How does a small protein grip a site that is part helix and part extended tail? The target, a phage gp6-like head-tail connector protein from Bacillales, offers helical surfaces of mixed polarity and a strand whose backbone needs hydrogen-bond partners.

Target sequence: MEPSIALRTRLRRLLNEVIPAGGTEANTNFTDAELDLILTESVDLNAAASTGWLEKAGLLEGEIESYTTGNESYDLTSLKDKLNHAMVMANKYAEMSAAAAAKTASGVMLRVCPPKVL

Starting binder, 92 residues: DNYLKLKFKMEVYAKDEDILYRFAFFMMKNLKNVSYSIEKISDKWYEVEITKIVKVKDSEDLRKIIEDMEEKLLELADKFIEKLERYRKKLQ

The two are predicted to dock like this:
Amino acid sequence: MEPSIALRTRLRRLLNEVIPAGGTEANTNFTDAELDLILTESVDLNAAASTGWLEKAGLLEGEIESYTTGNESYDLTSLKDKLNHAMVMANKYAEMSAAAAAKTASGVMLRVCPPKVL
Amino acid sequence: DNYLKLKFKMEVYAKDEDILYRFAFFMMKNLKNVSYSIEKISDKWYEVEITKIVKVKDSEDLRKIIEDMEEKLLELADKFIEKLERYRKKLQ
């Protein structure tokens, strides 16, 4: 989609990445250019929000991996909760974006894959 | 234009929920425009369902989309398992 200041501002709100008072984009996880790229590559604002939350989940995953190579495992519960939250948000926005396409969906196809042991 | 909702179900054993959510994250990160749902079947057994909305031209196109998606899902699941096994060996 075509990025704009208005769309970028809305995307920051959906991502909980609003620039703080007296701050800059450097105080957030995303630059304006990064958000404009996400908007450009997305079919709608909900898809852009889903992508942004997936990127936030990636940052949290990186933080968790950093702590597991160090000796500060005490705080991992909070980071894991934040990671799970980011995943829930990414999934919710993906479902909302799909709902617009699903208005014209004529059926459901189900495929059962082989089970996996993790 | 024919849009179909494709659902891919996979039963997954996971010792804890952290592993399960990391699996779901890995799948979403490597698959574009998908959503997931997780339902607990029994102790440590879960059903992971990946959903994708696709625009389909004809039955041959649909068959190819389903086959490509299933192949990628199985490939990604095996890659995650391989990555997880390497991580577990480093901790022993």

The binder lays its first strand along the target's tail and its first helix against the target's helices. All structures here are computed, and outcomes reflect predictions about the interface, not measured affinities. Each mutant is built on, and compared with, the best design so far. Residues belong to the binder unless marked as the target's.

## Mutant 1: Beside the tail

What do Y13F, R22Q and E70R do together?

Result: They are predicted to impair binding. F13 keeps its backbone bonds to target K116 and L118, and Q22 gives up only marginal contacts. E70R removes a salt bridge to target R111 and puts like charges near each other, a plausible cause.

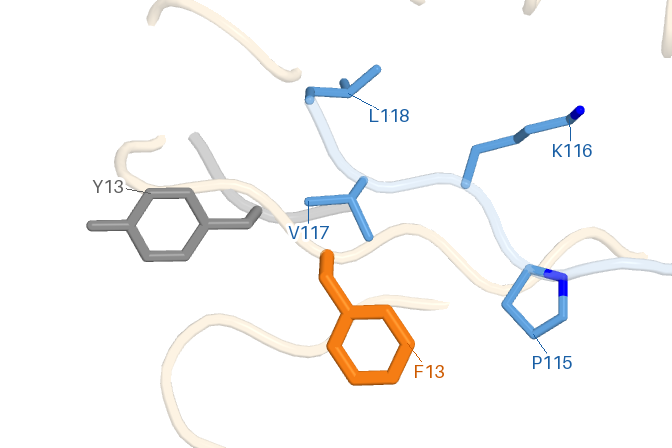
Y13F beside target P115, K116, V117 and L118, with the old side chain gray, the new one orange and target residues blue. Throughout, dashed lines are the polar contacts of just the one model drawn; the discussion ignores those that don't recur across predictions.

## Mutant 2: An added hydroxyl

How does the binder respond to N2E and F23Y?

Result: The pair is predicted to be tolerated. E2 gains a hydrogen bond to target S106, and Y23 rests on target L118 as phenylalanine does, suggesting room for the hydroxyl. Neither replacement is kept.

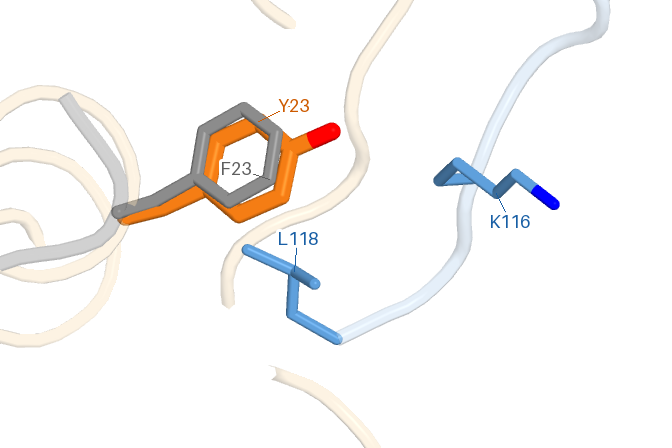
F23Y near target K116 and L118.

## Mutant 3: Flexible side chains

What follows from N2K and L73M?

Result: Predicted affinity hardly moves, and neither is kept. Position 2 still only grazes target S106. M73, in the second helix, reaches target C113 while F8 loses it, perhaps an even trade.

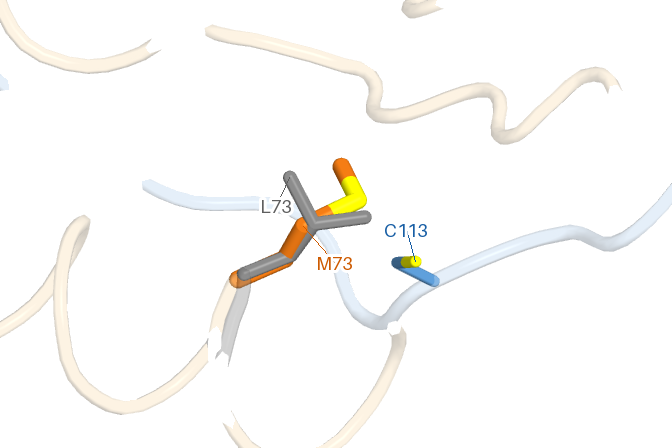
L73M beside target C113.

## Mutant 4: Aliphatic residues in the first helix

How do F23V, F25I and M28L fare?

Result: Predicted affinity falls sharply, and no reliable binding arrangement emerges. Originally F23 touches target L118, F25 covers target L54, A57, G58, E61 and M87, and M28 meets target L54, A90 and N91. Branched side chains may fill these spaces poorly.

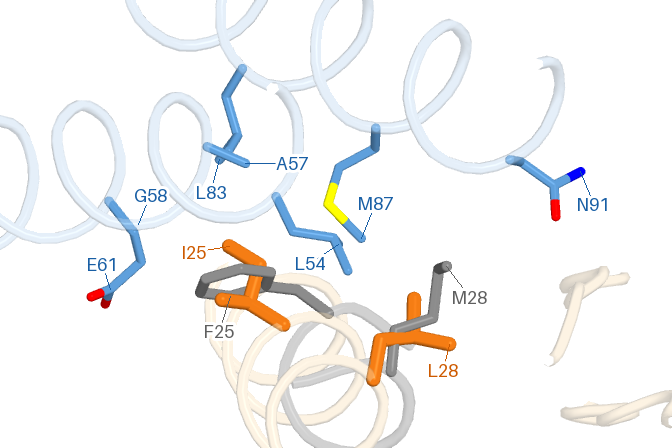
F25I and M28L with target L54, A57, G58, E61, L83, M87 and N91.

## Mutant 5: Charges facing the helices

What is the effect of R22E, F25K and S35N?

Result: The set is predicted to be severely damaging, leaving the complex uncertain. F25K puts a charge where a ring covers a largely nonpolar patch, and R22E brings an acid near target E61. Either could be costly, and replacing S35, beside target E95, may contribute.

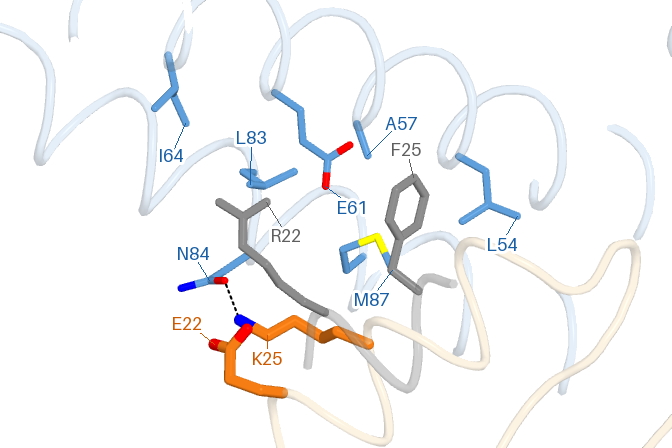
F25K and R22E with target L54, A57, E61, I64, L83, N84 and M87.

## Mutant 6: Side-chain shape

What happens with F25I and R88K?

Result: Predicted affinity falls. I25 touches target A57, L83 and M87 but misses L54, G58 and E61. Since R88 only brushes target L118, losing the broad ring is the likelier cause.

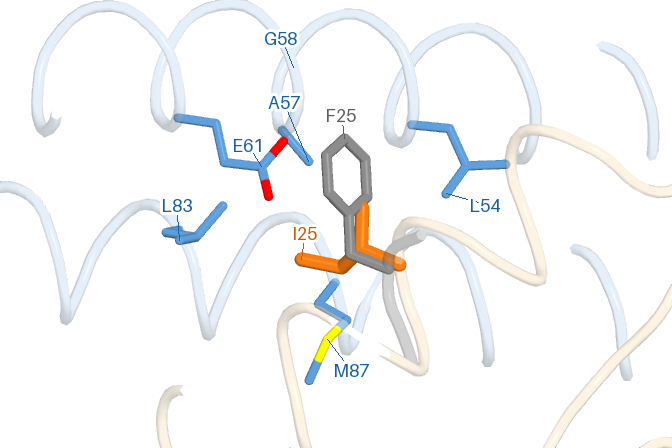
F25I among target L54, A57, G58, E61, L83 and M87.

## Mutant 7: The amino end

What do D1S and K5E bring?

Result: They are predicted to improve binding, and both are carried forward. S1 and Y3 gain backbone hydrogen bonds to target S106, which may secure the strand's end. E5 retains lysine's backbone bonds to target G107 and M109 and its contact with V108, so the contacts show no direct benefit from reversing the charge.

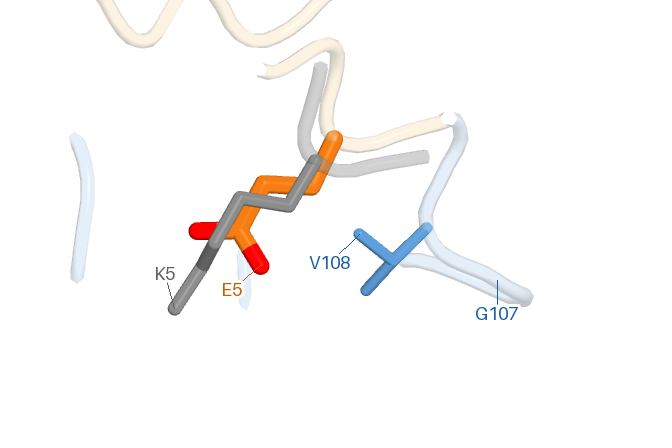
K5E beside target G107 and V108.

## Mutant 8: Redistributing bulk

What comes of M10A, I53Y and L74Y?

Result: Predicted affinity rises greatly, and all three are carried forward. Y53, on the third strand, covers target A98, A101 and A102 like isoleucine, and also reaches A105. Y74 adds target C113 to its contact with P114, while A10 keeps C113 but releases target K116.

Alanines leave a shallow surface that suits a flat ring, and trimming position 10 may make room for Y74, but no replacement is tested alone. The gain comes despite losing the S1 hydrogen bond and a salt bridge from K29 to target E61.

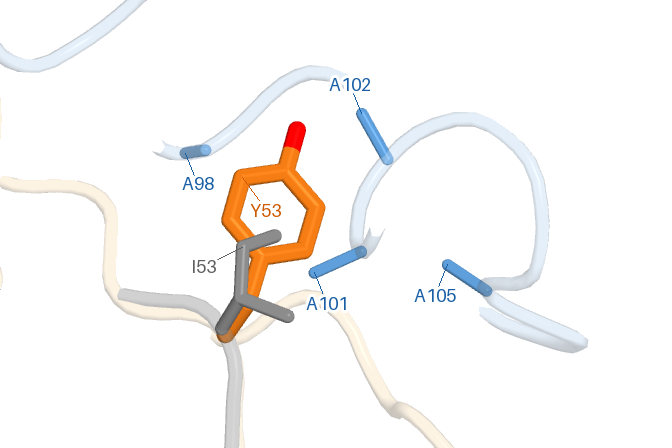
I53Y against target A98, A101, A102 and A105.

## Mutant 9: Polar residues for rings

How do F23S and Y87K affect the complex?

Result: They are predicted to impair binding greatly. S23 scarcely reaches target L118. K87 forms a salt bridge with target E65 but loses tyrosine's contact with target I64. The new charge pair apparently cannot repay the lost packing.

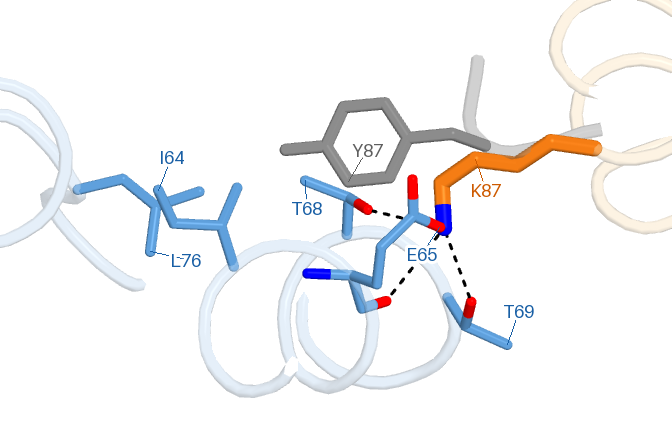
Y87K with target I64, E65, T68, T69 and L76.

## Mutant 10: Moving a tyrosine

What do Y21F and K83Y change?

Result: Predicted affinity drops. F21 keeps target N84 and M87 but loses V88. Y83 gives up lysine's salt bridge to target E65 and only skims target E61. Either loss could be responsible.

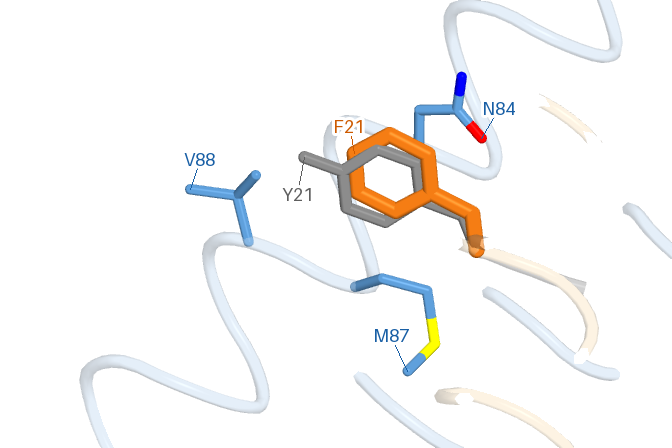
Y21F beside target N84, M87 and V88.

## Mutant 11: Across the interface

What is predicted for F8R, D18E and Y87L?

Result: The combination is predicted to be highly damaging. The binder shifts, and R8 leaves target R111 to lie near the like charge of target K116. L87 loses target I64 and E65, whereas E18 preserves the salt bridge to target K80. The two lost rings are thus the main suspects.

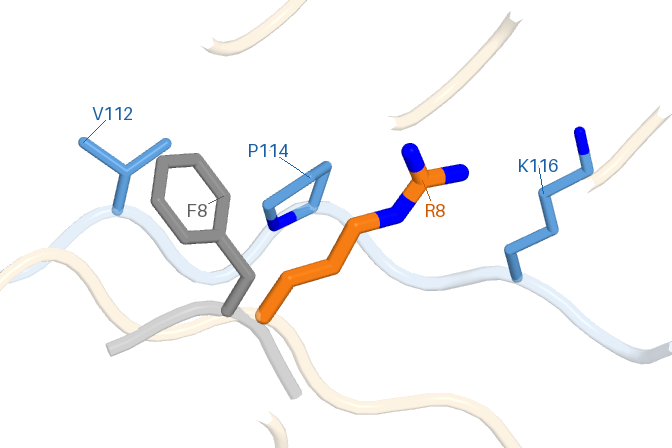
F8R near target V112, P114 and K116, with the old binder overlaid on the new pose.

## Mutant 12: Along the paired strands

What results from L4M, E5D and A77D?

Result: Predicted affinity falls steeply, with no dependable model of the complex. In the best design so far, L4 touches target G107, E5 pairs with the target strand and A77 lies against target K116. Aspartate generally favors strands less than glutamate and may also crowd position 77, though neither idea is tested separately.

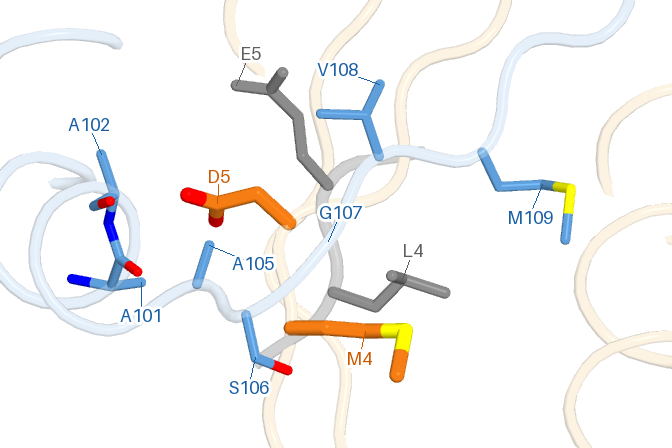
E5D and L4M overlaid on the earlier design's pose, with target A101, A102 and A105 through M109.

## Mutant 13: First and second strands

How do L4V and S35Y compare with the best design so far?

Result: They are predicted to impair binding. Y35 gains packing against target A94, E95 and A98, but V4 makes only glancing contact near target G107. Elsewhere D18 loses its salt bridge to target K80, so the larger residue may be nudging the binder aside.

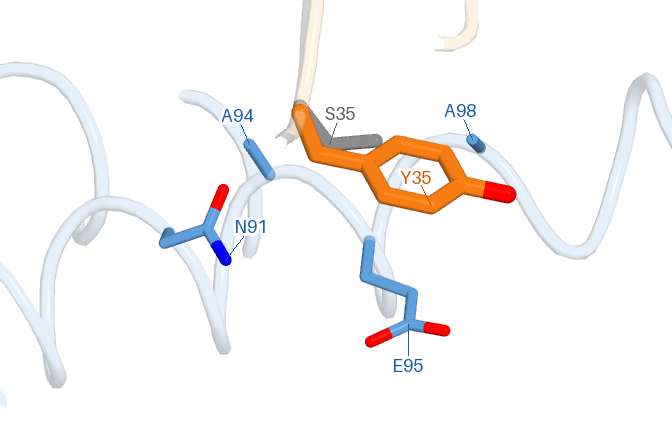
S35Y with target N91, A94, E95 and A98.

## Mutant 14: Nonpolar replacements

What do K9M, K15M and I66V do?

Result: Predicted affinity falls markedly. K9 bonds to the backbone of target R111 and C113, whereas M9 bonds to V112, suggesting that the strands slip by one residue. V66 moves from target M109 and R111 to L110. Position 15 has no lasting target contact in either form.

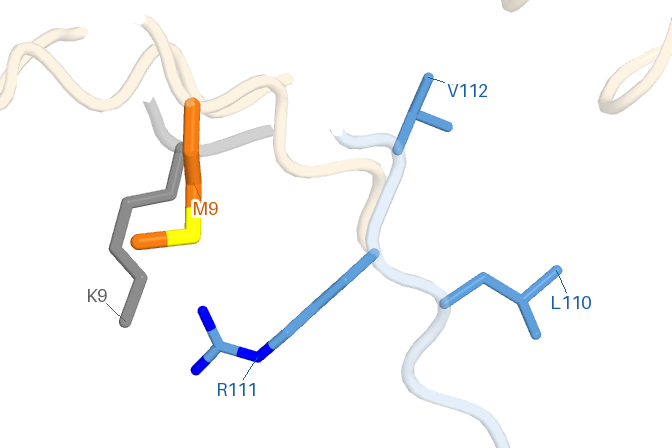
K9M beside target L110, R111 and V112.

## Mutant 15: One position in each helix

What follows from I19K and E70M?

Result: The pair is predicted to be very damaging, and the binder finds no convincing placement. I19K puts a charge beside nonpolar target L118, while E70M removes the acid that pairs with target R111. Both are plausible liabilities.

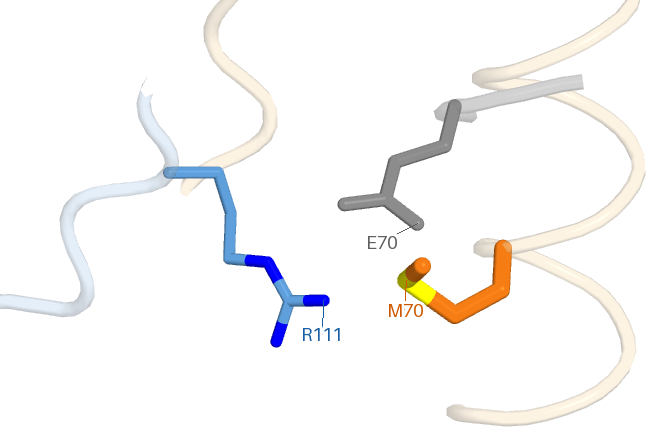
E70M near target R111, with the mutant overlaid on the earlier design's pose.

## Mutant 16: The middle of the strand

How do L6F and K9E fare?

Result: They are predicted to impair binding severely. E9 gains a salt bridge to target R111, but its backbone now pairs with target L110 and V112, and F6 moves from target M109 to V108. As with K9M, the strands appear out of register, which may outweigh the new attraction.

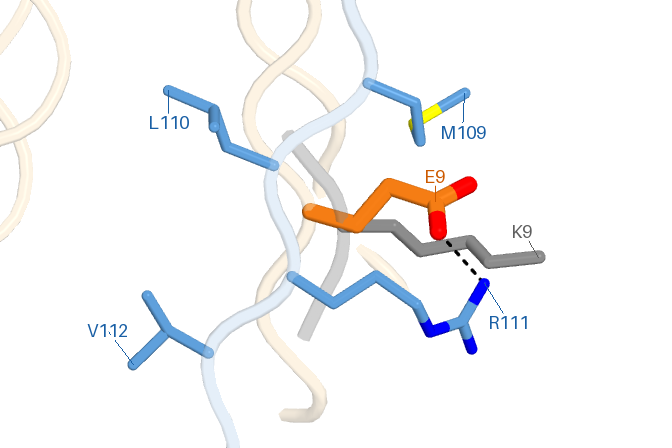
K9E with target M109, L110, R111 and V112.

## Mutant 17: Hydroxyl-bearing residues

What is the effect of F23T and E70Y?

Result: Predicted affinity plunges, and the binding arrangement cannot be modelled with confidence. Threonine offers target L118 less surface than phenylalanine, and tyrosine cannot balance the charge of target R111. Both readings fit the other mutants at these positions, though neither is isolated.

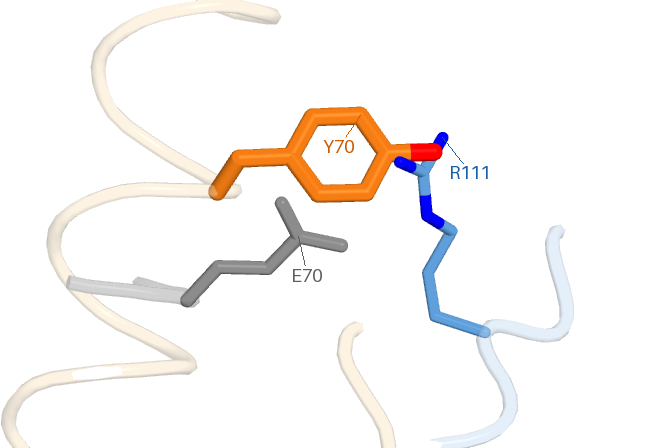
E70Y near target R111, with the mutant overlaid on the earlier design's pose.

## What this target asks of a binder

The best design overall is mutant 8, carrying D1S, K5E, M10A, I53Y and L74Y. Its interface is modelled with confidence, and it is predicted to bind far better than the start.

Final sequence: SNYLELKFKAEVYAKDEDILYRFAFFMMKNLKNVSYSIEKISDKWYEVEITKYVKVKDSEDLRKIIEDMEEKLYELADKFIEKLERYRKKLQ

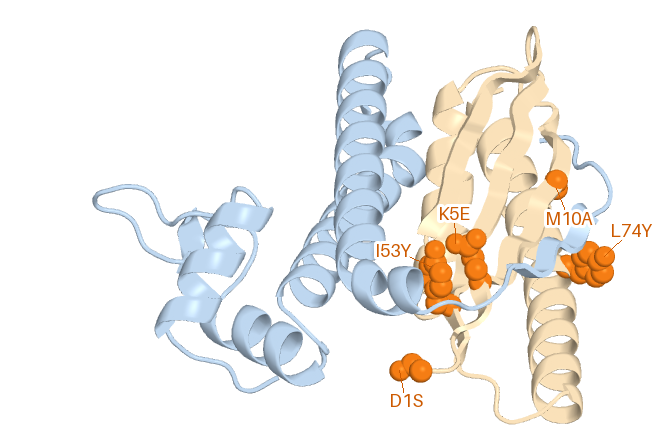
The final complex, with the target pale blue, the binder pale orange and side chains that differ from the start as orange spheres.

The predictions favor a binder strand, residues 3 to 13, paired in register with target S106 to L118, retaining L4, L6, F8 and K9. Around it they favor E70 opposite target R111, and nonpolar packing on target L118 from I19 and a ring at 23, either phenylalanine or tyrosine. Against the target's helices they favor broad rings at F25 and Y87, supported by Y21, M28 and the salt bridges from D18 to target K80 and K83 to target E65. Y53 and Y74 are favored together with a small A10.

Most of this evidence comes from combined replacements. It argues against shrinking the interface rings, putting charges on nonpolar patches, removing the acid at 70, or gaining a salt bridge at the cost of packing or strand register.